# Designing a minibinder for a Streptomyces leucine-rich repeat protein

The target is a leucine-rich repeat domain-containing protein from Streptomyces.

Target sequence: MLEYLVLDNTDVVDLQPLRELRCLTFLSAAGTDVLDIADVPESLEQLSLSQTKVSDIARVRSLTSLRRINLDYAPVRDLRPLSDVPTLKYVSLLQAQAGIPEDLELRGVEVNYRSWPAW

Starting binder: MKPPPFKPEEFPANDFDELKEKVKEYKDKGYQVVVVSSPDDDGPIFKVYYLPPAEDIEELLKLIAKLFPSQ

Co-folded model of the target and the binder:
């Protein structure tokens, strides 16, 4: 039963193989060319997309256990999907193109500019 | 002898510094490195896959998904 997966700085693009890892709680794809997170498992509690090409994070609305997300240096311009994740506690946004996520702070989500270590 | 494709190196949780050094060593050689962990009675075991640069990372991920069923 796989709970932890680190793909940092690999050439991965397609996360489709991960859709069946239903016990996965931690996924880091930092420093990869991942564009699309539609196939990340709903069980995720922690997700790092730092330095990826992900711009559309609508999938997080399906991640009903998600507590922490790292979007440092990711080209996300619309953070509103994060407001629809009631379990979310922490967001990392170093060098994000979106302005200060005041909507998230008003909802009690802690916004951090300290990223997870890369592997 | 032909090694099996994608055989991981295993690290117990208390060898985390050794794991990080091996990851860096192989990344410096141009390998792609994948780290996985699953629960065990004696704490988590980390498995590290070292993938040469010409190999297909998505085939490794398909193998990992088959080796660790969610059922």
């Amino acid at each position: 039963m796989l709970e932890y997966l680190v793909l940092d700085n690999t050439d991965v693009v397609d996360l489709q193989p991960l859709r069946e890892l239903r016990c996965l709680t931690f996924l880091s794809a930092a420093g990869t060319d991942v564009l699309d997170i539609a196939d990340v498992p709903e069980s995720l509690e922690q997700l790092s997309l730092s330095q990826t090409k992900v711009s559309d994070i609508a999938r997080v609305r399906s991640l009903t256990s998600l507590r922490r997300i790292n979007l440092d240096y990711a080209p996300v311009r619309d953070l509103r999907p994060l407001s629809d994740v009631p379990t979310l506690k922490y967001v990392s946004l170093l060098q994000a193109q979106a302005g200060i996520p005041e909507d998230l702070e008003l909802r009690g989500v802690e916004v951090n500019y300290r990223s997870w270590p890369a592997w | 002898m032909k090694p099996p494709p994608f055989k991981p190196e295993e690290f117990p949780a208390n060898d985390f510094d050794e794991l990080k050094e091996k990851v860096k060593e192989y990344k410096d050689k141009g390998y792609q490195v994948v780290v996985v962990s699953s629960p065990d009675d004696d704490g988590p075991i980390f498995k590290v896959y070292y993938l040469p640069p010409a190999e297909d990372i998505e085939e490794l991920l398909k193998l990992i998904a088959k080796l660790f069923p969610s059922q």

Every structure, gain, loss and neutral effect here is computed, not measured.

## Design 1

Problem: With the starting binder as the reference, what does K27F/S37N/E58R do?

Solution: It is predicted to weaken binding. F27 packs against target N9 but loses lysine's hydrogen bonds to the target backbone at D8 and W119. In strand 2, N37 keeps its backbone pairing with target Y4 but not E3. R58 removes a like-charge pairing with target D14, yet forfeits glutamate's hydrogen bonds to the V13 and D14 backbone.

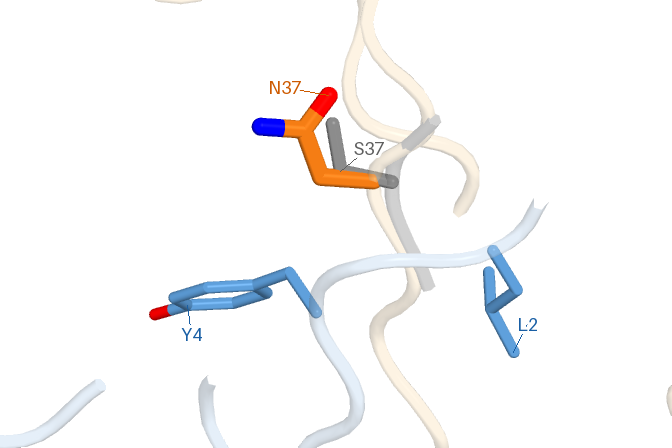
S37N near target L2 and Y4, with the old side chain gray, the new one orange and target residues blue. These views use one predicted model apiece and draw its polar contacts as dashes; a bond that most other predictions lack is treated as absent in the text.

## Design 2

Problem: How does V23G/S38F/E58V compare?

Solution: It ranks worse. Positions 23 and 38 only graze the target to begin with. The likelier cost is in helix 2, where V58 cannot replace glutamate's hydrogen bonds and loses steady contact.

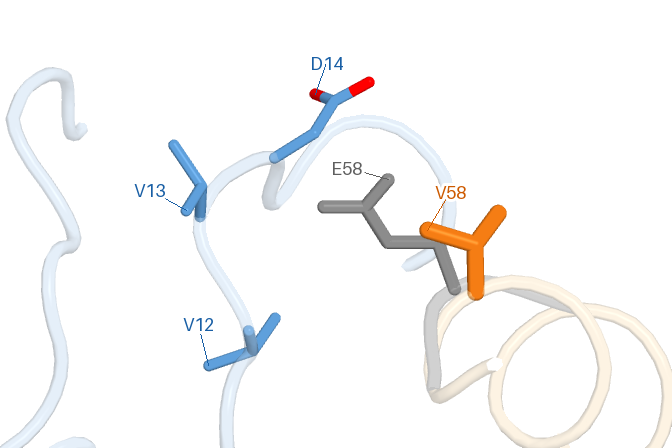
E58V with target V12, V13 and D14.

## Design 3

Problem: What follows from V35I/K62N/S70T?

Solution: Predicted binding is about unchanged. I35, branched like valine, still pairs with the target V6 backbone and packs on V6 and W119. N62 stays against target P17. T70 retains packing on target R22, though serine's hydrogen bonds go.

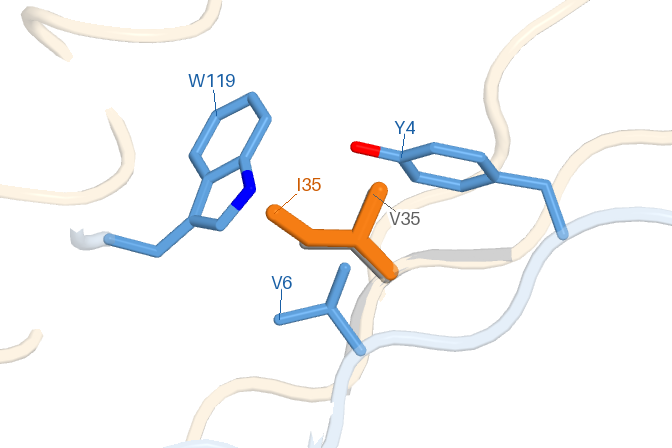
V35I beside target Y4, V6 and W119.

## Design 4

Problem: How does strand 2 respond to Q32K/S37F/S38V?

Solution: The design is predicted to bind worse. K32 trades a hydrogen bond to the target D11 backbone for a salt bridge with that residue. F37, like N37, loses backbone pairing with target E3, and binder F46 leaves target Y4. A larger residue at 37 may disturb the strand pairing.

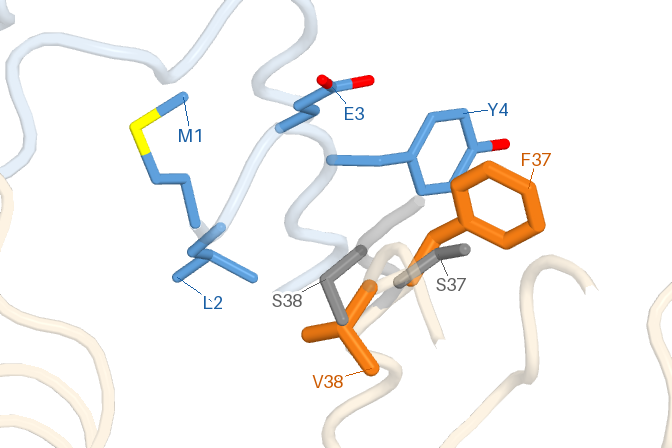
S37F/S38V along target M1, L2, E3 and Y4.

## Design 5

Problem: What is the effect of V23L/K27S/V35F?

Solution: Binding is far less likely, by the model, which cannot place the binder reliably. Serine is probably too short for K27's hydrogen bonds, and F35 may crowd target V6 and W119, but these are guesses.

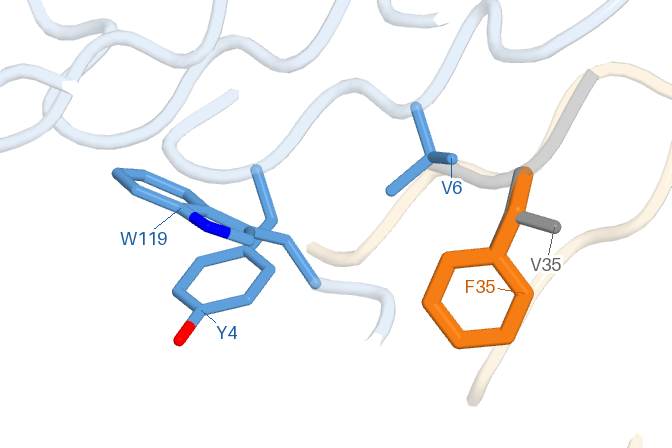
V35F with target Y4, V6 and W119.

## Design 6

Problem: Where does S37G/P39R/F68Y rank?

Solution: It ranks better and becomes the reference. G37 gives up packing on target Y4 but keeps backbone pairing with E3 and Y4. Unlike proline, R39 has a backbone NH, and it extends the pairing to target M1 while forming a salt bridge with E3. Y68 preserves packing on target L2. Position 39 plausibly drives the gain, though it is not tested alone.

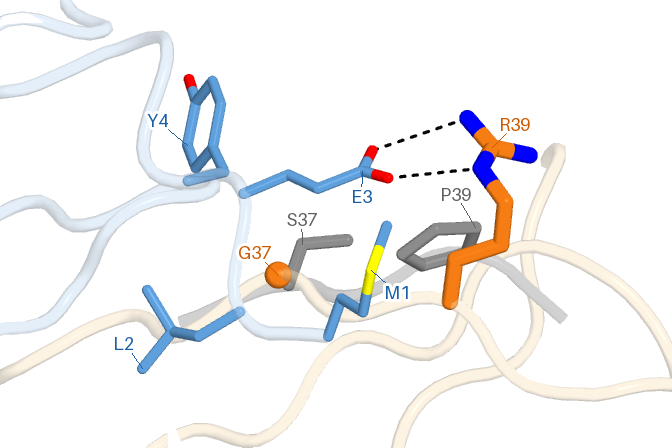
S37G/P39R along target M1, L2, E3 and Y4.

## Design 7

Problem: How does the new reference take V35S/F46L/I57T?

Solution: Predicted binding weakens sharply. S35 still pairs with target V6, but L46 in strand 3 hardly reaches target Y4. In helix 2, T57 swaps packing on target T10, D11 and V12 for a hydrogen bond to D11, and binder E58 loses its hydrogen bonds. Shedding nonpolar surface at several sites probably adds up.

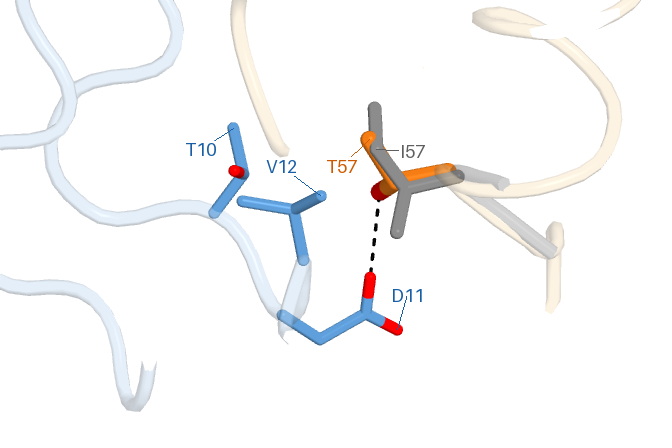
I57T beside target T10, D11 and V12.

## Design 8

Problem: What happens with L19M/V23A/I57A?

Solution: It ranks about level. In helix 1, M19 keeps packing on target W119 and A23 joins it. A57 retains target T10 and gains a backbone hydrogen bond to D11, while binder E58 picks up target V12. Isoleucine at 57 thus appears dispensable in this setting.

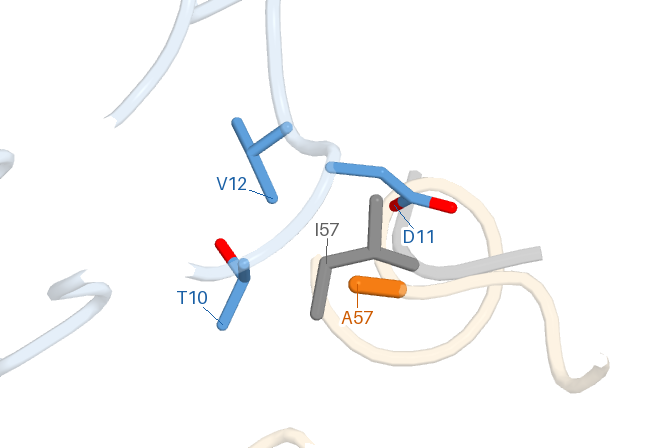
I57A beside target T10, D11 and V12.

## Design 9

Problem: What does K27R/V33M/V34N/L61P do?

Solution: It ranks far worse, with no dependable binding geometry. In the reference, V34 and L61 both pack on target L7. Asparagine makes that patch polar, and proline probably disrupts helix 2.

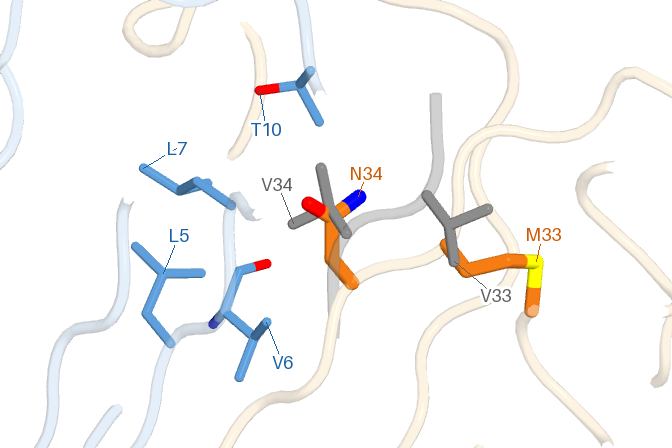
V34N/V33M with target L5, V6, L7 and T10.

## Design 10

Problem: How does L19I/V36S/L61I fare?

Solution: Binding is about as likely as before, by the model. I19 still packs on target W119, and I61 on target L7 and P17, so nonpolar swaps seem acceptable. S36 loosens its hold on target L2, perhaps offset by new packing of binder A65 on target P17 and binder Y68 on target M1.

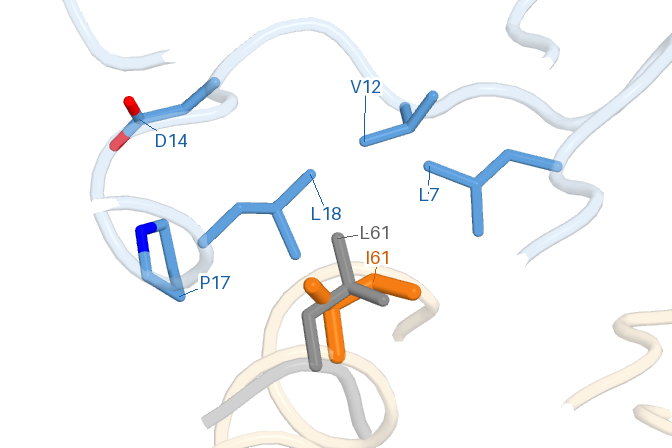
L61I among target L7, V12, D14, P17 and L18.

## Design 11

Problem: What about I64Q/A65V/S70A, near the binder's C-terminus?

Solution: It is predicted to bind much worse, and its placement is uncertain. Alanine lacks the hydroxyl with which S70 can bond to the target E20 backbone, but T70 loses that bond in a neutral design. I64 and A65 merely brush the target, so contacts do not explain the drop.

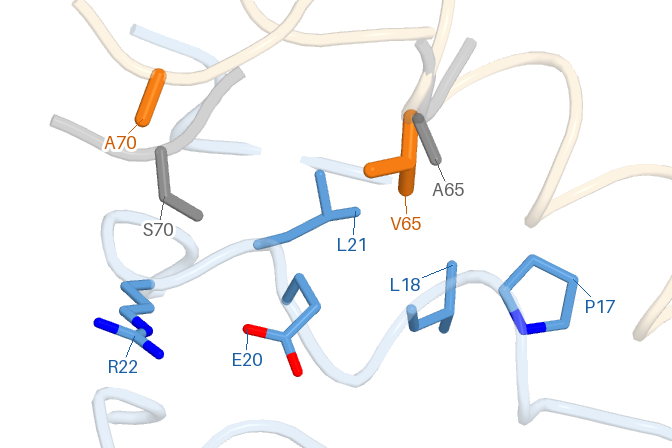
S70A/A65V, laid onto the earlier design's pose, with target P17, L18, E20, L21 and R22.

## Design 12

Problem: What comes of K27R/V33F/E58N?

Solution: It is predicted to weaken binding. R27 and F33 both gain contact with target W119. However, N58 loses steady contact, including the hydrogen bonds to target V13 and D14, and binder R39 unpairs from target M1. These losses seem to outweigh the gains.

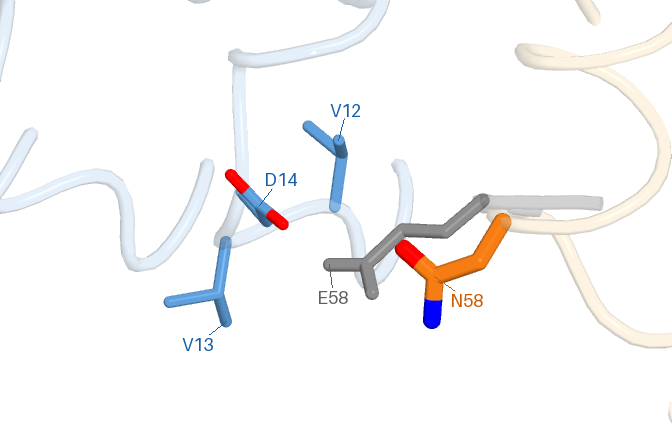
E58N with target V12, V13 and D14.

## Design 13

Problem: How does Q32Y/F46Y/Y68K/S70F compare?

Solution: It ranks far worse, and no trustworthy complex emerges. All four positions touch the target in the reference. K68 puts a charge where a ring meets target L2, and Y32 may be too bulky beside target T10 and D11, but neither effect is isolated.

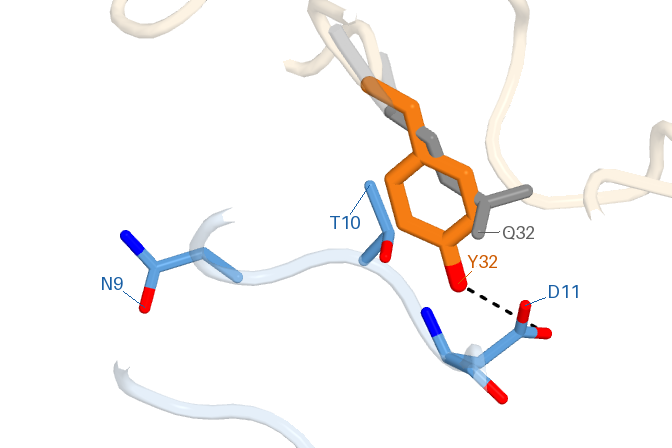
Q32Y near target N9, T10 and D11.

## Design 14

Problem: What does K27R/S38E/S70N change?

Solution: Predicted binding holds roughly steady. R27 hydrogen-bonds to the target backbone at D8 and W119, while E38 stays peripheral. N70 keeps packing on target R22 without the bond to E20, again suggesting that bond is optional.

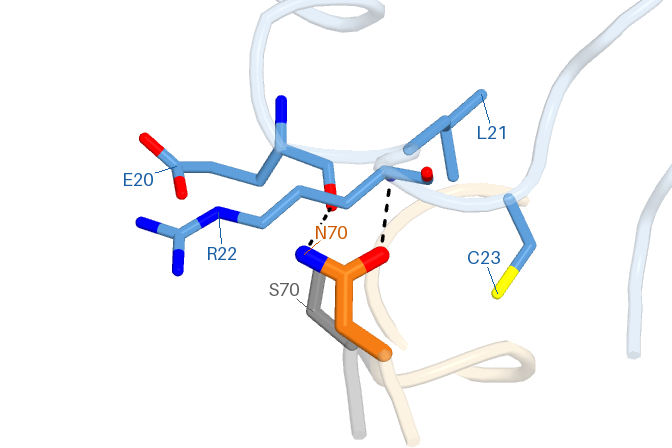
S70N beside target E20, L21, R22 and C23.

## Design 15

Problem: Where does Q32H/R39K/E58F land?

Solution: It ranks about the same. H32 keeps packing on target T10 and D11, with its hydrogen bond now to the N9 backbone. K39 loses the salt bridge but stays paired with target M1, hinting that the backbone matters more here. F58 packs on target D14 and P17, which may compensate for glutamate's lost hydrogen bonds.

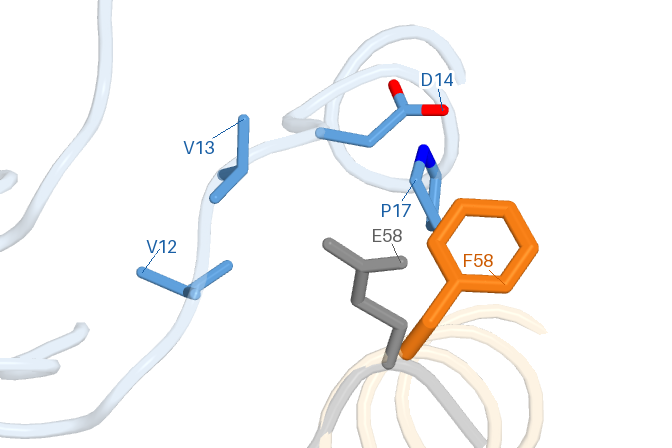
E58F with target V12, V13, D14 and P17.

## Design 16

Problem: What is the effect of P8V/K27W/A65G/P69K?

Solution: It is predicted to strengthen binding and becomes the reference. W27 packs on target D8, which lysine only skims. V8 makes no steady contact, and G65 and K69 make little. Helix 2 gains packing on target V12 and L18 but loses some on D14 and P17. The indole's broad surface may help, though credit cannot be divided.

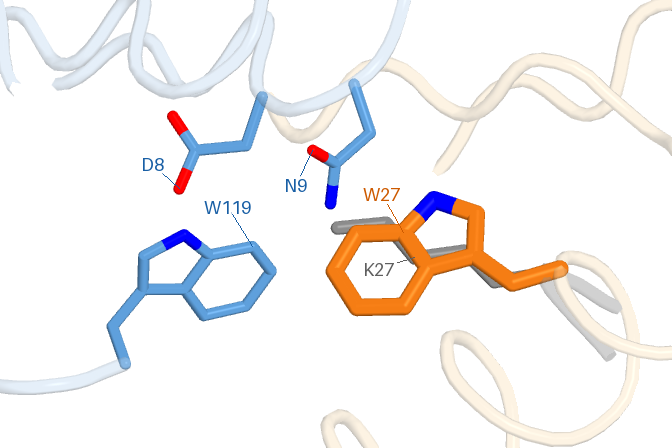
K27W near target D8, N9 and W119.

## Design 17

Problem: How does this reference respond to W27R/Q32N/I57L/E58K?

Solution: It is less likely to bind, by the model. R27 leaves target D8 for N9 and W119, N32 adds a hydrogen bond to target D11, and L57 loses target T10. K58 forms a salt bridge with target D14 but surrenders the bonds to the backbone, and binder L61 loses target L7 and L18. Matching charges apparently cannot repay those losses.

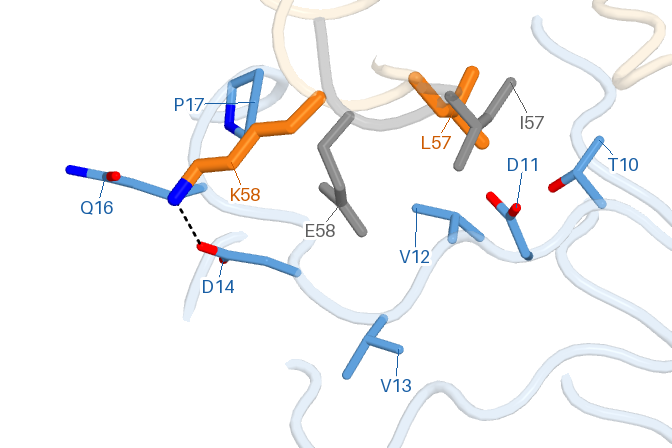
I57L/E58K with target T10, D11, V12, V13, D14, Q16 and P17.

## Design 18

Problem: What does I57E/L61S/K62G do to helix 2?

Solution: It is predicted to bind far worse, with no credible docked arrangement. E57 would bring negative charge near target D11, S61 removes the nonpolar side chain covering target L7, P17 and L18, and glycine may destabilize the helix. Any could contribute.

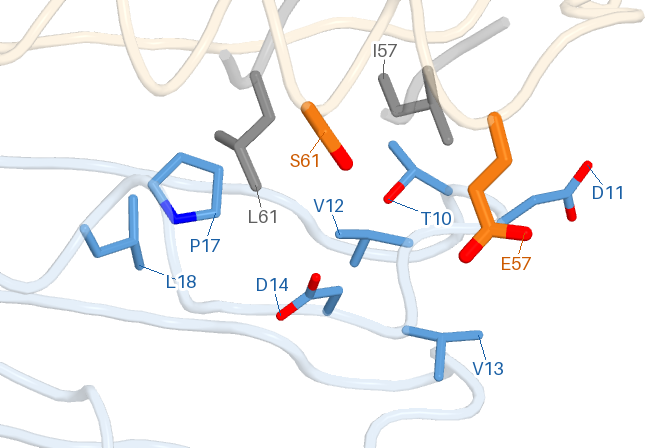
L61S/I57E, laid onto the earlier design's pose, with target T10, D11, V12, V13, D14, P17 and L18.

## What the target wants

The best is design 16, which carries S37G/P39R/F68Y and P8V/K27W/A65G/P69K. It ranks far better than the start, with a confidently modelled interface.

Final binder: MKPPPFKVEEFPANDFDELKEKVKEYWDKGYQVVVVGSRDDDGPIFKVYYLPPAEDIEELLKLIGKLYKSQ

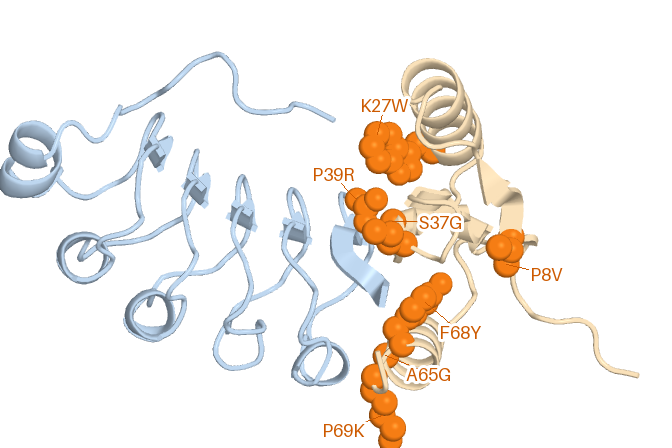
The final complex, with the target pale blue, the binder pale orange and side chains that differ from the start as orange spheres.

The predictions favor pairing binder strand 2 with the target's first strand through positions 35, 37 and 39. That suggests valine or isoleucine at 35, glycine or serine at 37, and arginine or lysine in place of proline at 39.

Around this pairing, they favor nonpolar packing: binder V34 and leucine or isoleucine at 61 on target L7, F46 on target Y4, an aromatic at 68 on target L2, and helix 1 positions 16, 19 and 23 on target W119. Binder W27 covers target D8, while Q32 and I57 meet target T10 and D11. Position 58 suits glutamate, which bonds to the target backbone despite nearby D14, and also tolerates phenylalanine.

With the caveat that mutations come in groups, the predictions argue against bulk at 37, phenylalanine or serine at 35, polar residues at 34, proline or serine at 61, and trading hydrogen bonds with the target backbone for charge complementarity alone.